# An antibody Fv against a Comamonas DUF2917 protein

The target, a DUF2917 domain-containing protein from Comamonas: MPLQAAGTVQALRIPKGRMAVLECQQGLLWLTQQDLLNDRFAEAGQRLHCPGPARLYLGAQGQAPALVRWVLLPPGSSTPA

The starting heavy- and light-chain variable domains: VH: EVQLVESGGGLIQPGGSLRLSCAASGLTSGNSLMSWVRQAPGKGLEWVSVILSRRFILYADSVKGRFTISRDNSKNTLYLQMNSLRAEDTAVYYCARSTLDSQSWGQGTLVTVSS VL: DIQMTQSPSSLSASVGDRVTITCQASQDVNDNLNWYQQKPGKAPKLLIYDATNLATGVPSRFSGSGSGTDFTFTISSLQPEDIATYYCQQINYPPFTFGQGTRLEIK

Structure prediction before any mutation:
């Protein structure tokens, strides 16, 4: 999923009982989540784990676009803290 | 239940400025998505602006460079600073607060831009 | 910008009728689409979020379906209090545009 640089976002919804794993493949991924205070970031090769229910807003930090892929883990999966 | 009350609307000449406020009452925690939506008399809804975090602040093209959304979490208050107002900005301005499965809306405040 | 086109622009129906309103997006918005009700002189009210989910406190006669570019809003059995204008809004990619609205009247 290509993400445009600066000034725009892409929404991503995560269902209840699911976990998304997002991997930045290119650029710098920026992520904000509805109802949470802090933004999160991933460089190329880094991953972020986001449990549902959630609404994420994804963007590219800086002037270059980012490339991100994501998968929903099967229900009942969990990631150790 | 969160209740929202807008204020700051009124009659202003073109080129003027107004600051709208939207006070939230009720207990809120975390960072909620806050929006301004306007409706010109007899017309449909138009999205104006949204804020979720420092990096998530967006504007409609028609208001970019003239309007600034901000909020003060210590006061549970959302603001819209409107500069260089034009006749086409005449509308009722609503604030809205969104969680994952619900929204609260204010009653709206009327802004009239007329010579 | 993603344009949201509602059909019809207005309609009249009788109490008890099934009412269907459609919303078409100019680009794929996945399931990131909300439906709102606005009664005269009042603020909008969220009815359906994320295309299919009923908002808290909303009667079960309201429903939504679809994904991608084609969305449907349904009132299964029209009630007198459902006289309003209905709007869709995409929340997938800014600007978060509304449809032009559908005015619903009771015969």
């Amino acid at each position: 999923m290509p993400l445009q640089a600066a000034g725009t976002v892409q929404a991503l919804r995560i269902p209840k009982g699911r976990m998304a794993v997002l991997e930045c493949q290119q650029g710098l991924l920026w992520l904000t989540q509805q109802d949470l205070l802090n933004d999160r970031f991933a460089e190329a090769g880094q991953r972020l784990h986001c449990p549902g229910p959630a609404r994420l807003y994804l963007g590219a930090q800086g002037q270059a676009p980012a490339l991100v892929r994501w998968v929903l883990l099967p229900p009942g999966s969990s990631t150790p803290a | 239940e969160v209740q929202l009350v807008e204020s700051g609307g009124g009659l202003i000449q073109p080129g003027g400025s107004l600051r709208l406020s939207c006070a939230a009452s009720g207990l809120t925690s975390g960072n909620s998505l806050m929006s301004w939506v306007r409706q010109a008399p007899g017309k449909g809804l138009e999205w104006v602006s949204v804020i979720l975090s420092r990096r998530f602040i967006l504007y409609a093209d028609s208001v970019k460079g003239r309007f600034t959304i901000s909020r003060d979490n210590s006061k549970n208050t959302l603001y819209l600073q409107m500069n260089s107002l034009r006749a086409e900005d005449t509308a009722v301005y609503y604030c809205a607060r969104s969680t994952l499965d619900s929204q609260s809306w204010g009653q709206g405040t009327l802004v009239t831009v007329s010579s | 910008d993603i344009q949201m086109t509602q059909s019809p622009s207005s309609l009249s129906a009788s109490v008890g009728d099934r009412v269907t309103i459609t919303c078409q997006a100019s680009q794929d918005v996945n399931d990131n689409l909300n439906w709102y009700q606005q009664k005269p002189g009042k603020a909008p009210k969220l009815l359906i979020y994320d295309a299919t989910n009923l908002a808290t406190g909303v009667p079960s006669r309201f429903s939504g379906s679809g994904s991608g570019t084609d969305f449907t809003f349904t009132i299964s059995s029209l009630q007198p209090e459902d006289i309003a204008t209905y709007y869709c809004q995409q929340i997938n990619y800014p600007p978060f545009t509304f449809g032009q609205g559908t005015r619903l009247e009771i015969k």

The site combined target strands bearing R13, W30, T32, R55 and Y57 with loops around V9 and Q34 to D39. Residues are numbered sequentially along each chain, not by an antibody convention. All structures and binding effects here were computed, and none is an experimental finding. Each candidate was compared with the parent, the best design up to that point.

## 1. Heavy-chain position 99

The first swap was T to Q at heavy-chain position 99, whose backbone hydrogen-bonded to target Q34. The change was predicted to leave affinity about the same. Q99 kept the bond, probably because a backbone contact asks little of the side chain. The parent stayed.

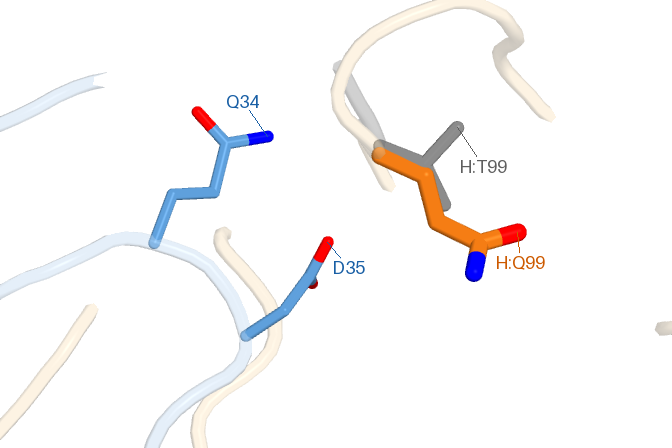
Heavy-chain T to Q at position 99, with the old side chain gray, the new one orange, and target Q34 and D35 blue. The close-ups each come from a single predicted structure, whose polar contacts are dashed; the discussion ignores those that don't recur across predictions.

## 2. Heavy-chain position 52

Heavy-chain L52, which rested against target Q34 and Y57, became D. This form was predicted to grip far less tightly and was dropped. No reliable pose emerged, but burying a carboxylate beside an aromatic ring would plausibly cost hydration without repaying it.

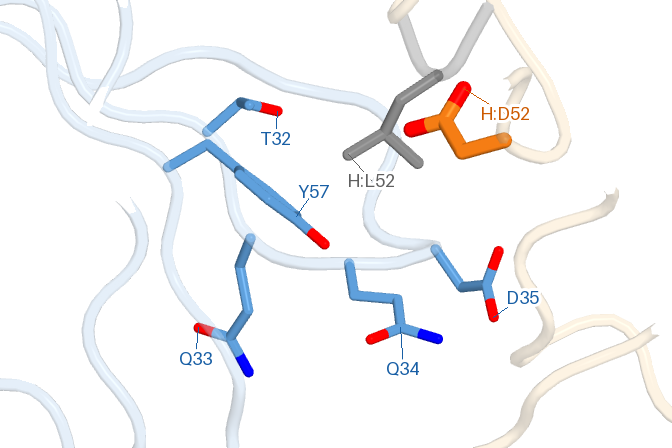
Heavy-chain L to D at position 52, near target T32 to D35 and Y57.

## 3. Light-chain position 31

The swap D to N at light-chain position 31 altered a residue salt-bridged to target R13. The target was expected to find this an essentially unchanged partner, and the parent stayed. N31 only grazed R13, suggesting that the bridge was dispensable, perhaps because light-chain D50 also paired with that arginine.

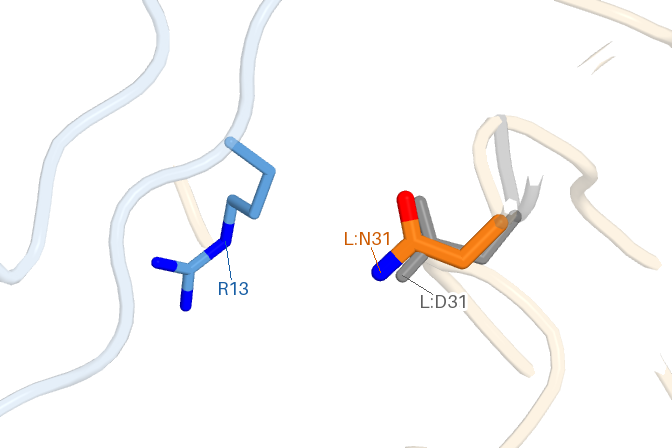
Light-chain D to N at position 31, beside target R13.

## 4. Heavy-chain 98, light-chain 93 and 96

This candidate combined S to N at heavy-chain position 98 with Y to L at light-chain 93 and F to L at light-chain 96. S98 had a backbone bond to target Q34, Y93 lay against target T8 and V9, and F96 brushed V9. Predicted affinity fell steeply, and the candidate was discarded. Without a dependable pose, blame could not be apportioned.

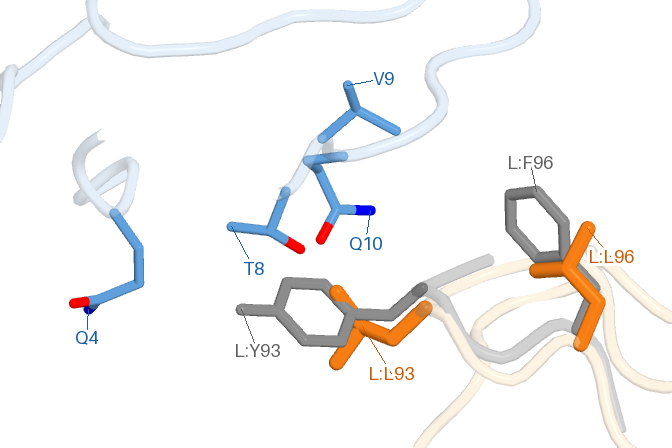
Light-chain Y to L at 93 and F to L at 96, overlaid on the parent's pose near target T8, V9 and Q10.

## 5. Heavy-chain 100, light-chain 50 and 91

The swaps were L to P at heavy-chain position 100, D to Y at light-chain 50 and I to P at light-chain 91. L100 contacted target P53, A54 and R55, D50 salt-bridged target R13 and R55, and I91 leaned on that same R55. The modelled grip was far weaker, with no trustworthy pose, so the parent stayed. Lost charge pairing or proline-strained loops could each have contributed.

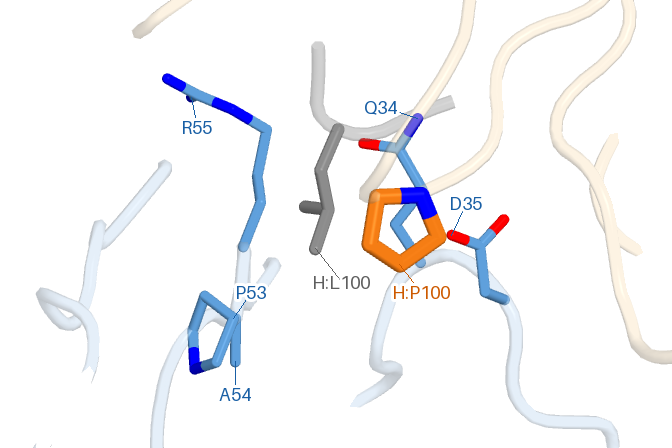
Heavy-chain L to P at position 100, overlaid on the parent's pose near target P53, A54 and R55.

## 6. Heavy-chain 53 and 100, light-chain 94

Heavy-chain S53 and L100 both became D, and light-chain P94 became L. S53 had hydrogen-bonded to target D39, L100 had covered target P53 to R55, and P94 had touched target V9. The target was predicted to find this a far looser partner, and it was dropped. The pose was uncertain, though repulsion from target D39 and lost nonpolar packing were possible causes.

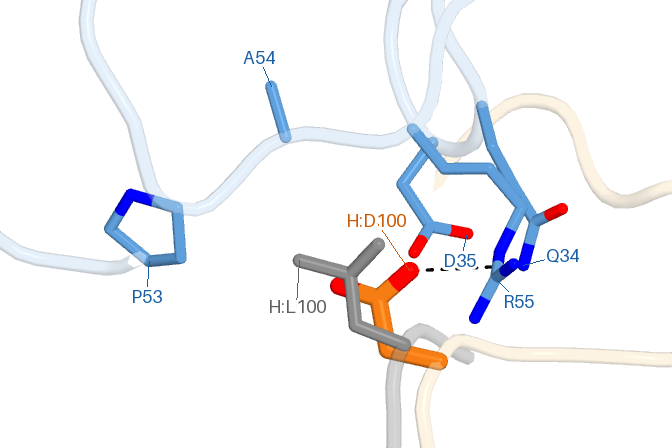
Heavy-chain L to D at position 100, near target Q34, D35 and P53 to R55.

## 7. Heavy-chain 33 and 53, light-chain 50

Here L to F at heavy-chain position 33 accompanied S to R at heavy-chain 53 and D to E at light-chain 50. Their original target partners were Y57, D39, and the R13 and R55 pair, respectively. The changes decreased predicted affinity and were not kept. All three enlarged a side chain, so crowding was conceivable, but no convincing pose was available to show it.

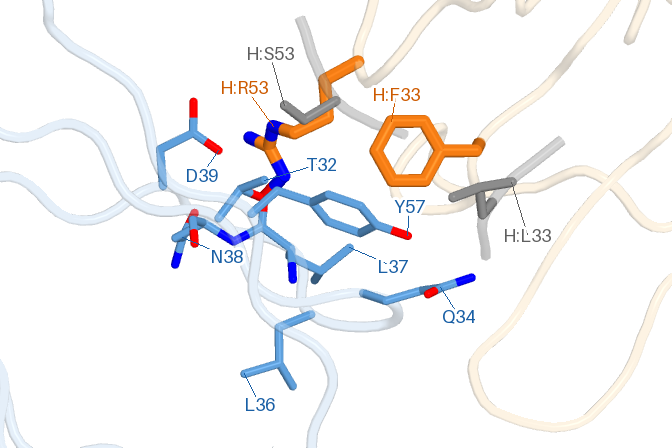
Heavy-chain S to R at 53 and L to F at 33, near target T32, Q34, D39 and Y57.

## 8. Heavy-chain position 98

Heavy-chain S98, bonded through its backbone to target Q34, became T. This form was predicted to grip about as tightly, and the parent stayed. The bond survived, while heavy-chain L100 lost contact with target P53. The extra methyl group apparently brought no net benefit.

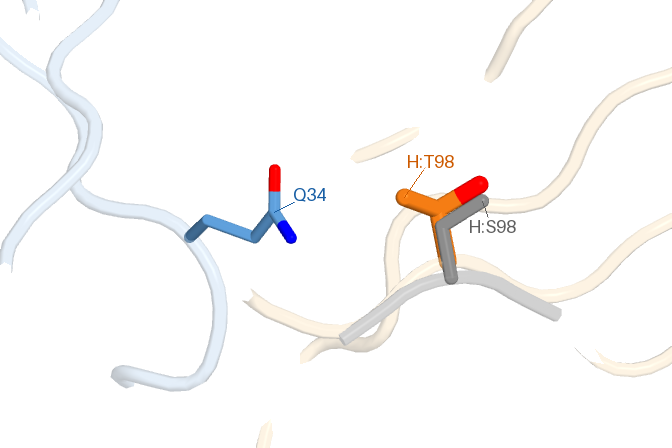
Heavy-chain S to T at position 98, beside target Q34.

## 9. Heavy-chain position 99

The swap T to E at heavy-chain position 99 revisited the other backbone partner of target Q34. The target was expected to find this an equivalent partner, so the parent stayed. The bond persisted, and heavy-chain L58 settled against target G7. As with glutamine, the backbone seemed to do the work.

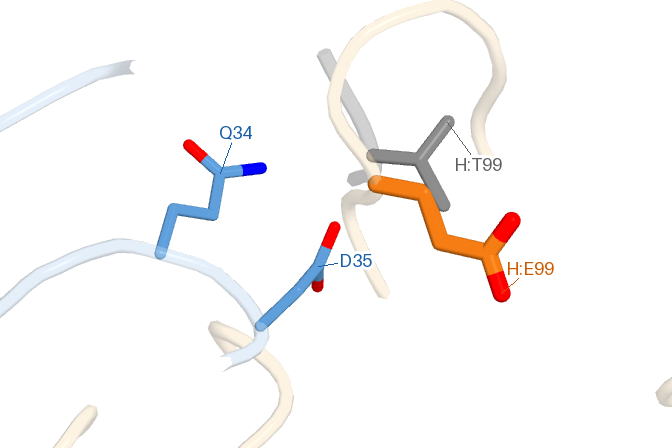
Heavy-chain T to E at position 99, near target Q34 and D35.

## 10. Light-chain position 96

The swap F to L at light-chain position 96 was made alone, at a residue that only skimmed target V9. It sharply decreased predicted affinity, left no credible pose and was rejected. So faint a contact did not explain the loss; the ring may have supported the loops where the two chains meet. This swap could by itself have accounted for candidate 4.

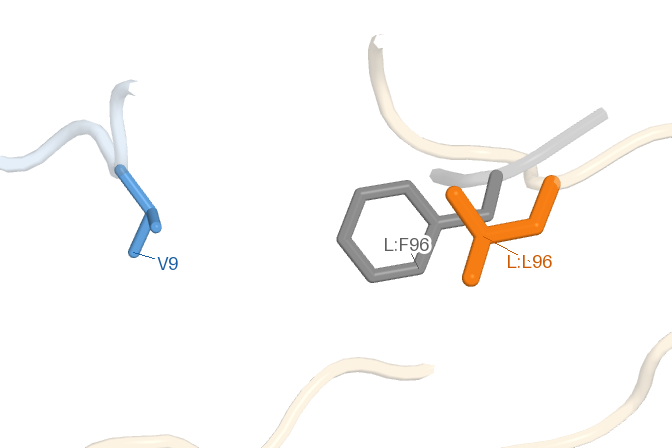
Light-chain F to L at position 96, near target V9.

## 11. Heavy-chain position 58

Heavy-chain L58, in glancing contact with target G7 to V9, became R. This form was predicted to hold on about as tightly, and the parent stayed. R58 lay against target G7 and hydrogen-bonded to its backbone. Heavy-chain S53 gained a bond to target T32, while light-chain Y93 left target T8. Gains and losses may have cancelled.

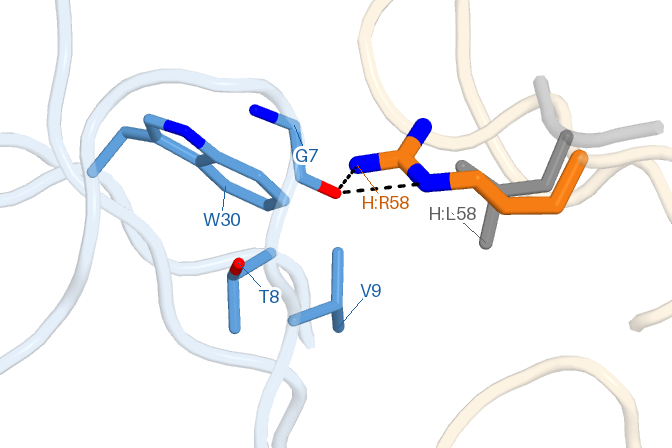
Heavy-chain L to R at position 58, near target G7 to V9 and W30.

## 12. Heavy-chain position 56

The next swap was F to M at heavy-chain position 56, whose ring sat against target V9, W30, T32 and Y57. The target was predicted to find this a far tighter partner, and it became the parent.

M56 kept V9, W30 and T32 but released Y57. Heavy-chain L33, L52 and S53 gained packing against target Q34, V9 and T32, respectively, although heavy-chain R55 lost its links to target D39 and Q61. Flexible methionine probably fitted this largely nonpolar patch better than a rigid ring, letting its neighbors settle closer.

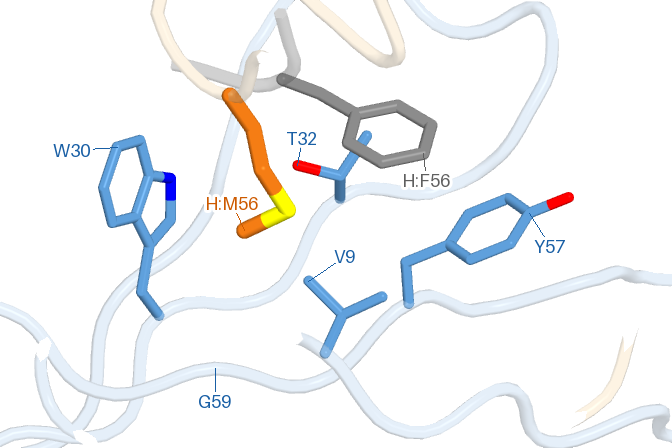
Heavy-chain F to M at position 56, among target V9, W30, T32 and Y57.

## 13. Heavy-chain positions 55, 58 and 100

The heavy-chain swaps were R to I at position 55, L to P at 58 and L to E at 100. The old residues had touched target W30, target G7 to V9, and target Q34, A54 and R55, respectively. Computed affinity dropped greatly, and the parent stayed.

I55 still met target W30, but P58 made no lasting contact and E100 merely grazed target Q34, D35 and P53. Heavy-chain S53 also lost its bond to target D39. Losing both leucines' packing was a plausible cause, though neither swap was isolated.

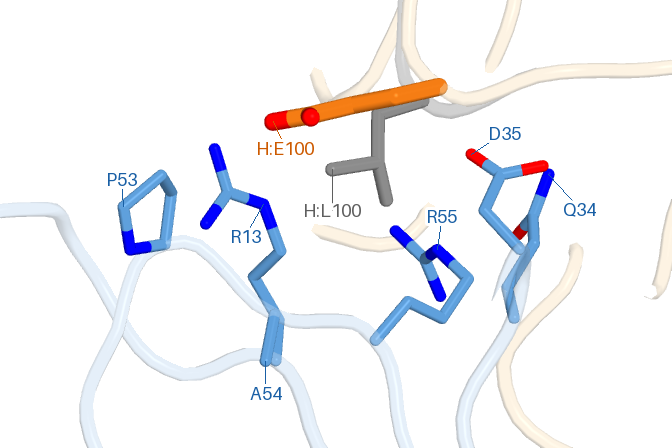
Heavy-chain L to E at position 100, near target Q34, D35 and P53 to R55.

## 14. Heavy-chain position 33

Heavy-chain L33, nestled against target Q34 and Y57, became Y. This form was predicted to grip more tightly and became the parent.

Y33 spread across target Q33, Q34, R55 and Y57, hydrogen-bonding to T32 and the backbones of Q34 and R55. Light-chain I91 and F96 newly engaged target Y57, while heavy-chain L52 and light-chain Y93 left target V9. Tyrosine likely suited this mixed surface by combining a broad ring with a hydroxyl. Phenylalanine had appeared only alongside other swaps, so the hydroxyl's share remained uncertain.

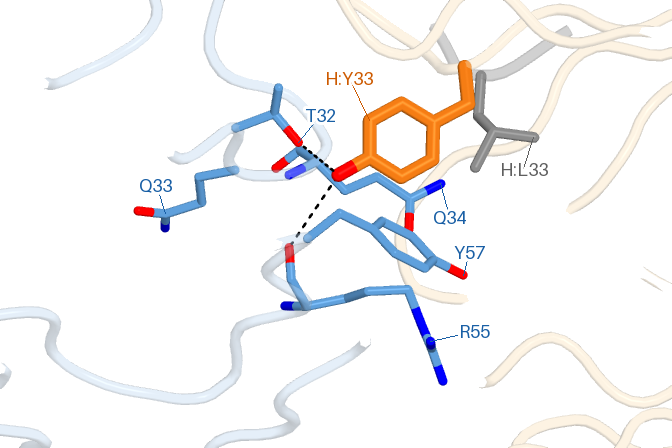
Heavy-chain L to Y at position 33, among target T32 to Q34, R55 and Y57.

## 15. Heavy-chain 52, light-chain 31 and 91

This candidate joined L to G at heavy-chain position 52, D to Q at light-chain 31 and I to P at light-chain 91. L52 had touched target Y57, D31 had salt-bridged target R13, and I91 had contacted target R55 while its backbone bonded to Y57. The target was expected to find this a far looser partner, and the parent stayed. No pose was secure, but glycine could have left a cavity and proline could have distorted the loop.

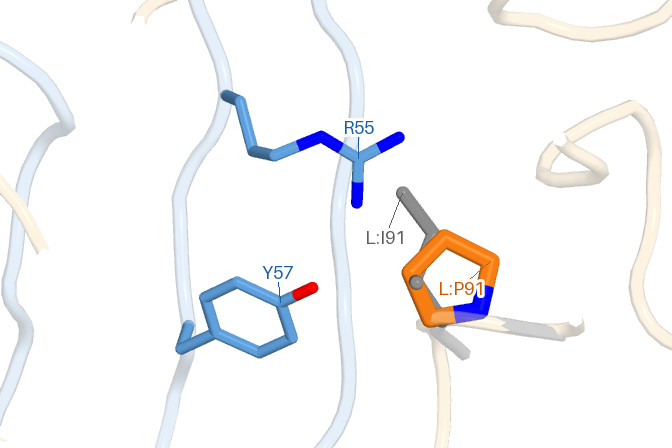
Light-chain I to P at position 91, overlaid on the parent's pose beside target R55 and Y57.

## 16. Light-chain positions 53, 93 and 94

The light-chain swaps were N to P at position 53, Y to K at 93 and P to N at 94. N53 had brushed target R13, Y93 had rested on target T8, and P94 on T8 and V9. Together they increased predicted affinity and were kept.

P53 had no stable contact, K93 still lay against target T8, and N94 hydrogen-bonded to the backbone of target G7 and V9. Heavy-chain L58 also gained packing on G7. Satisfying that loop's backbone may have helped, but no swap could be credited alone.

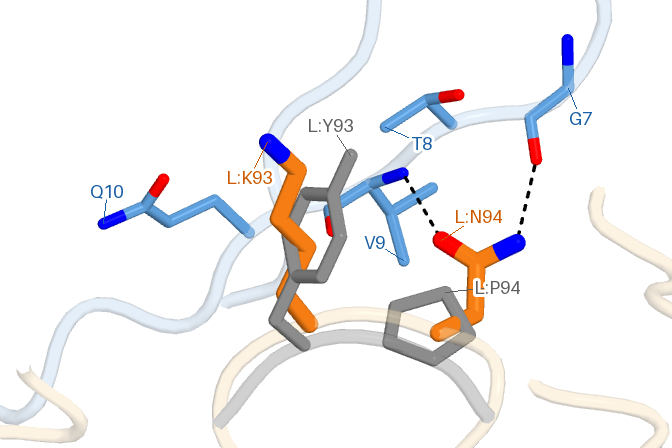
Light-chain P to N at 94 and Y to K at 93, along target G7 to Q10.

## What the target wanted

The best design was candidate 16: VH: EVQLVESGGGLIQPGGSLRLSCAASGLTSGNSYMSWVRQAPGKGLEWVSVILSRRMILYADSVKGRFTISRDNSKNTLYLQMNSLRAEDTAVYYCARSTLDSQSWGQGTLVTVSS VL: DIQMTQSPSSLSASVGDRVTITCQASQDVNDNLNWYQQKPGKAPKLLIYDATPLATGVPSRFSGSGSGTDFTFTISSLQPEDIATYYCQQINKNPFTFGQGTRLEIK

It carried heavy-chain Y33 and M56 with light-chain P53, K93 and N94. Its modelled interface was confident, and its predicted binding far better than at the start.

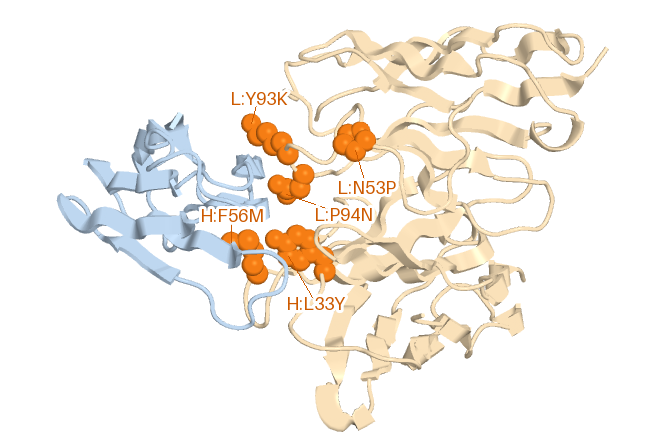
The final complex, with the target pale blue, the binder pale orange and the changed side chains as orange spheres.

On the heavy chain, the predictions favored flexible, nonpolar methionine at 56 against target V9, W30 and T32, and tyrosine at 33 between target Q34, R55 and Y57. Leucines remained at 52 and 100, and serine at 53 beside target D39. Positions 98 and 99 bonded through their backbones and tolerated some variation.

On the light chain, the favored design kept F96, acidic D50 facing target R13 and R55, and I91 beside target R55 and Y57. Polar N94 met the target's backbone, though it was tested only together with P53 and K93. The charge at 31 appeared optional.

The predictions argued most directly against aspartate at heavy-chain 52 and leucine at light-chain 96. Acids at heavy-chain 100 and prolines at heavy-chain 58 or 100 or light-chain 91 also looked unfavorable, but only on the evidence of combined swaps.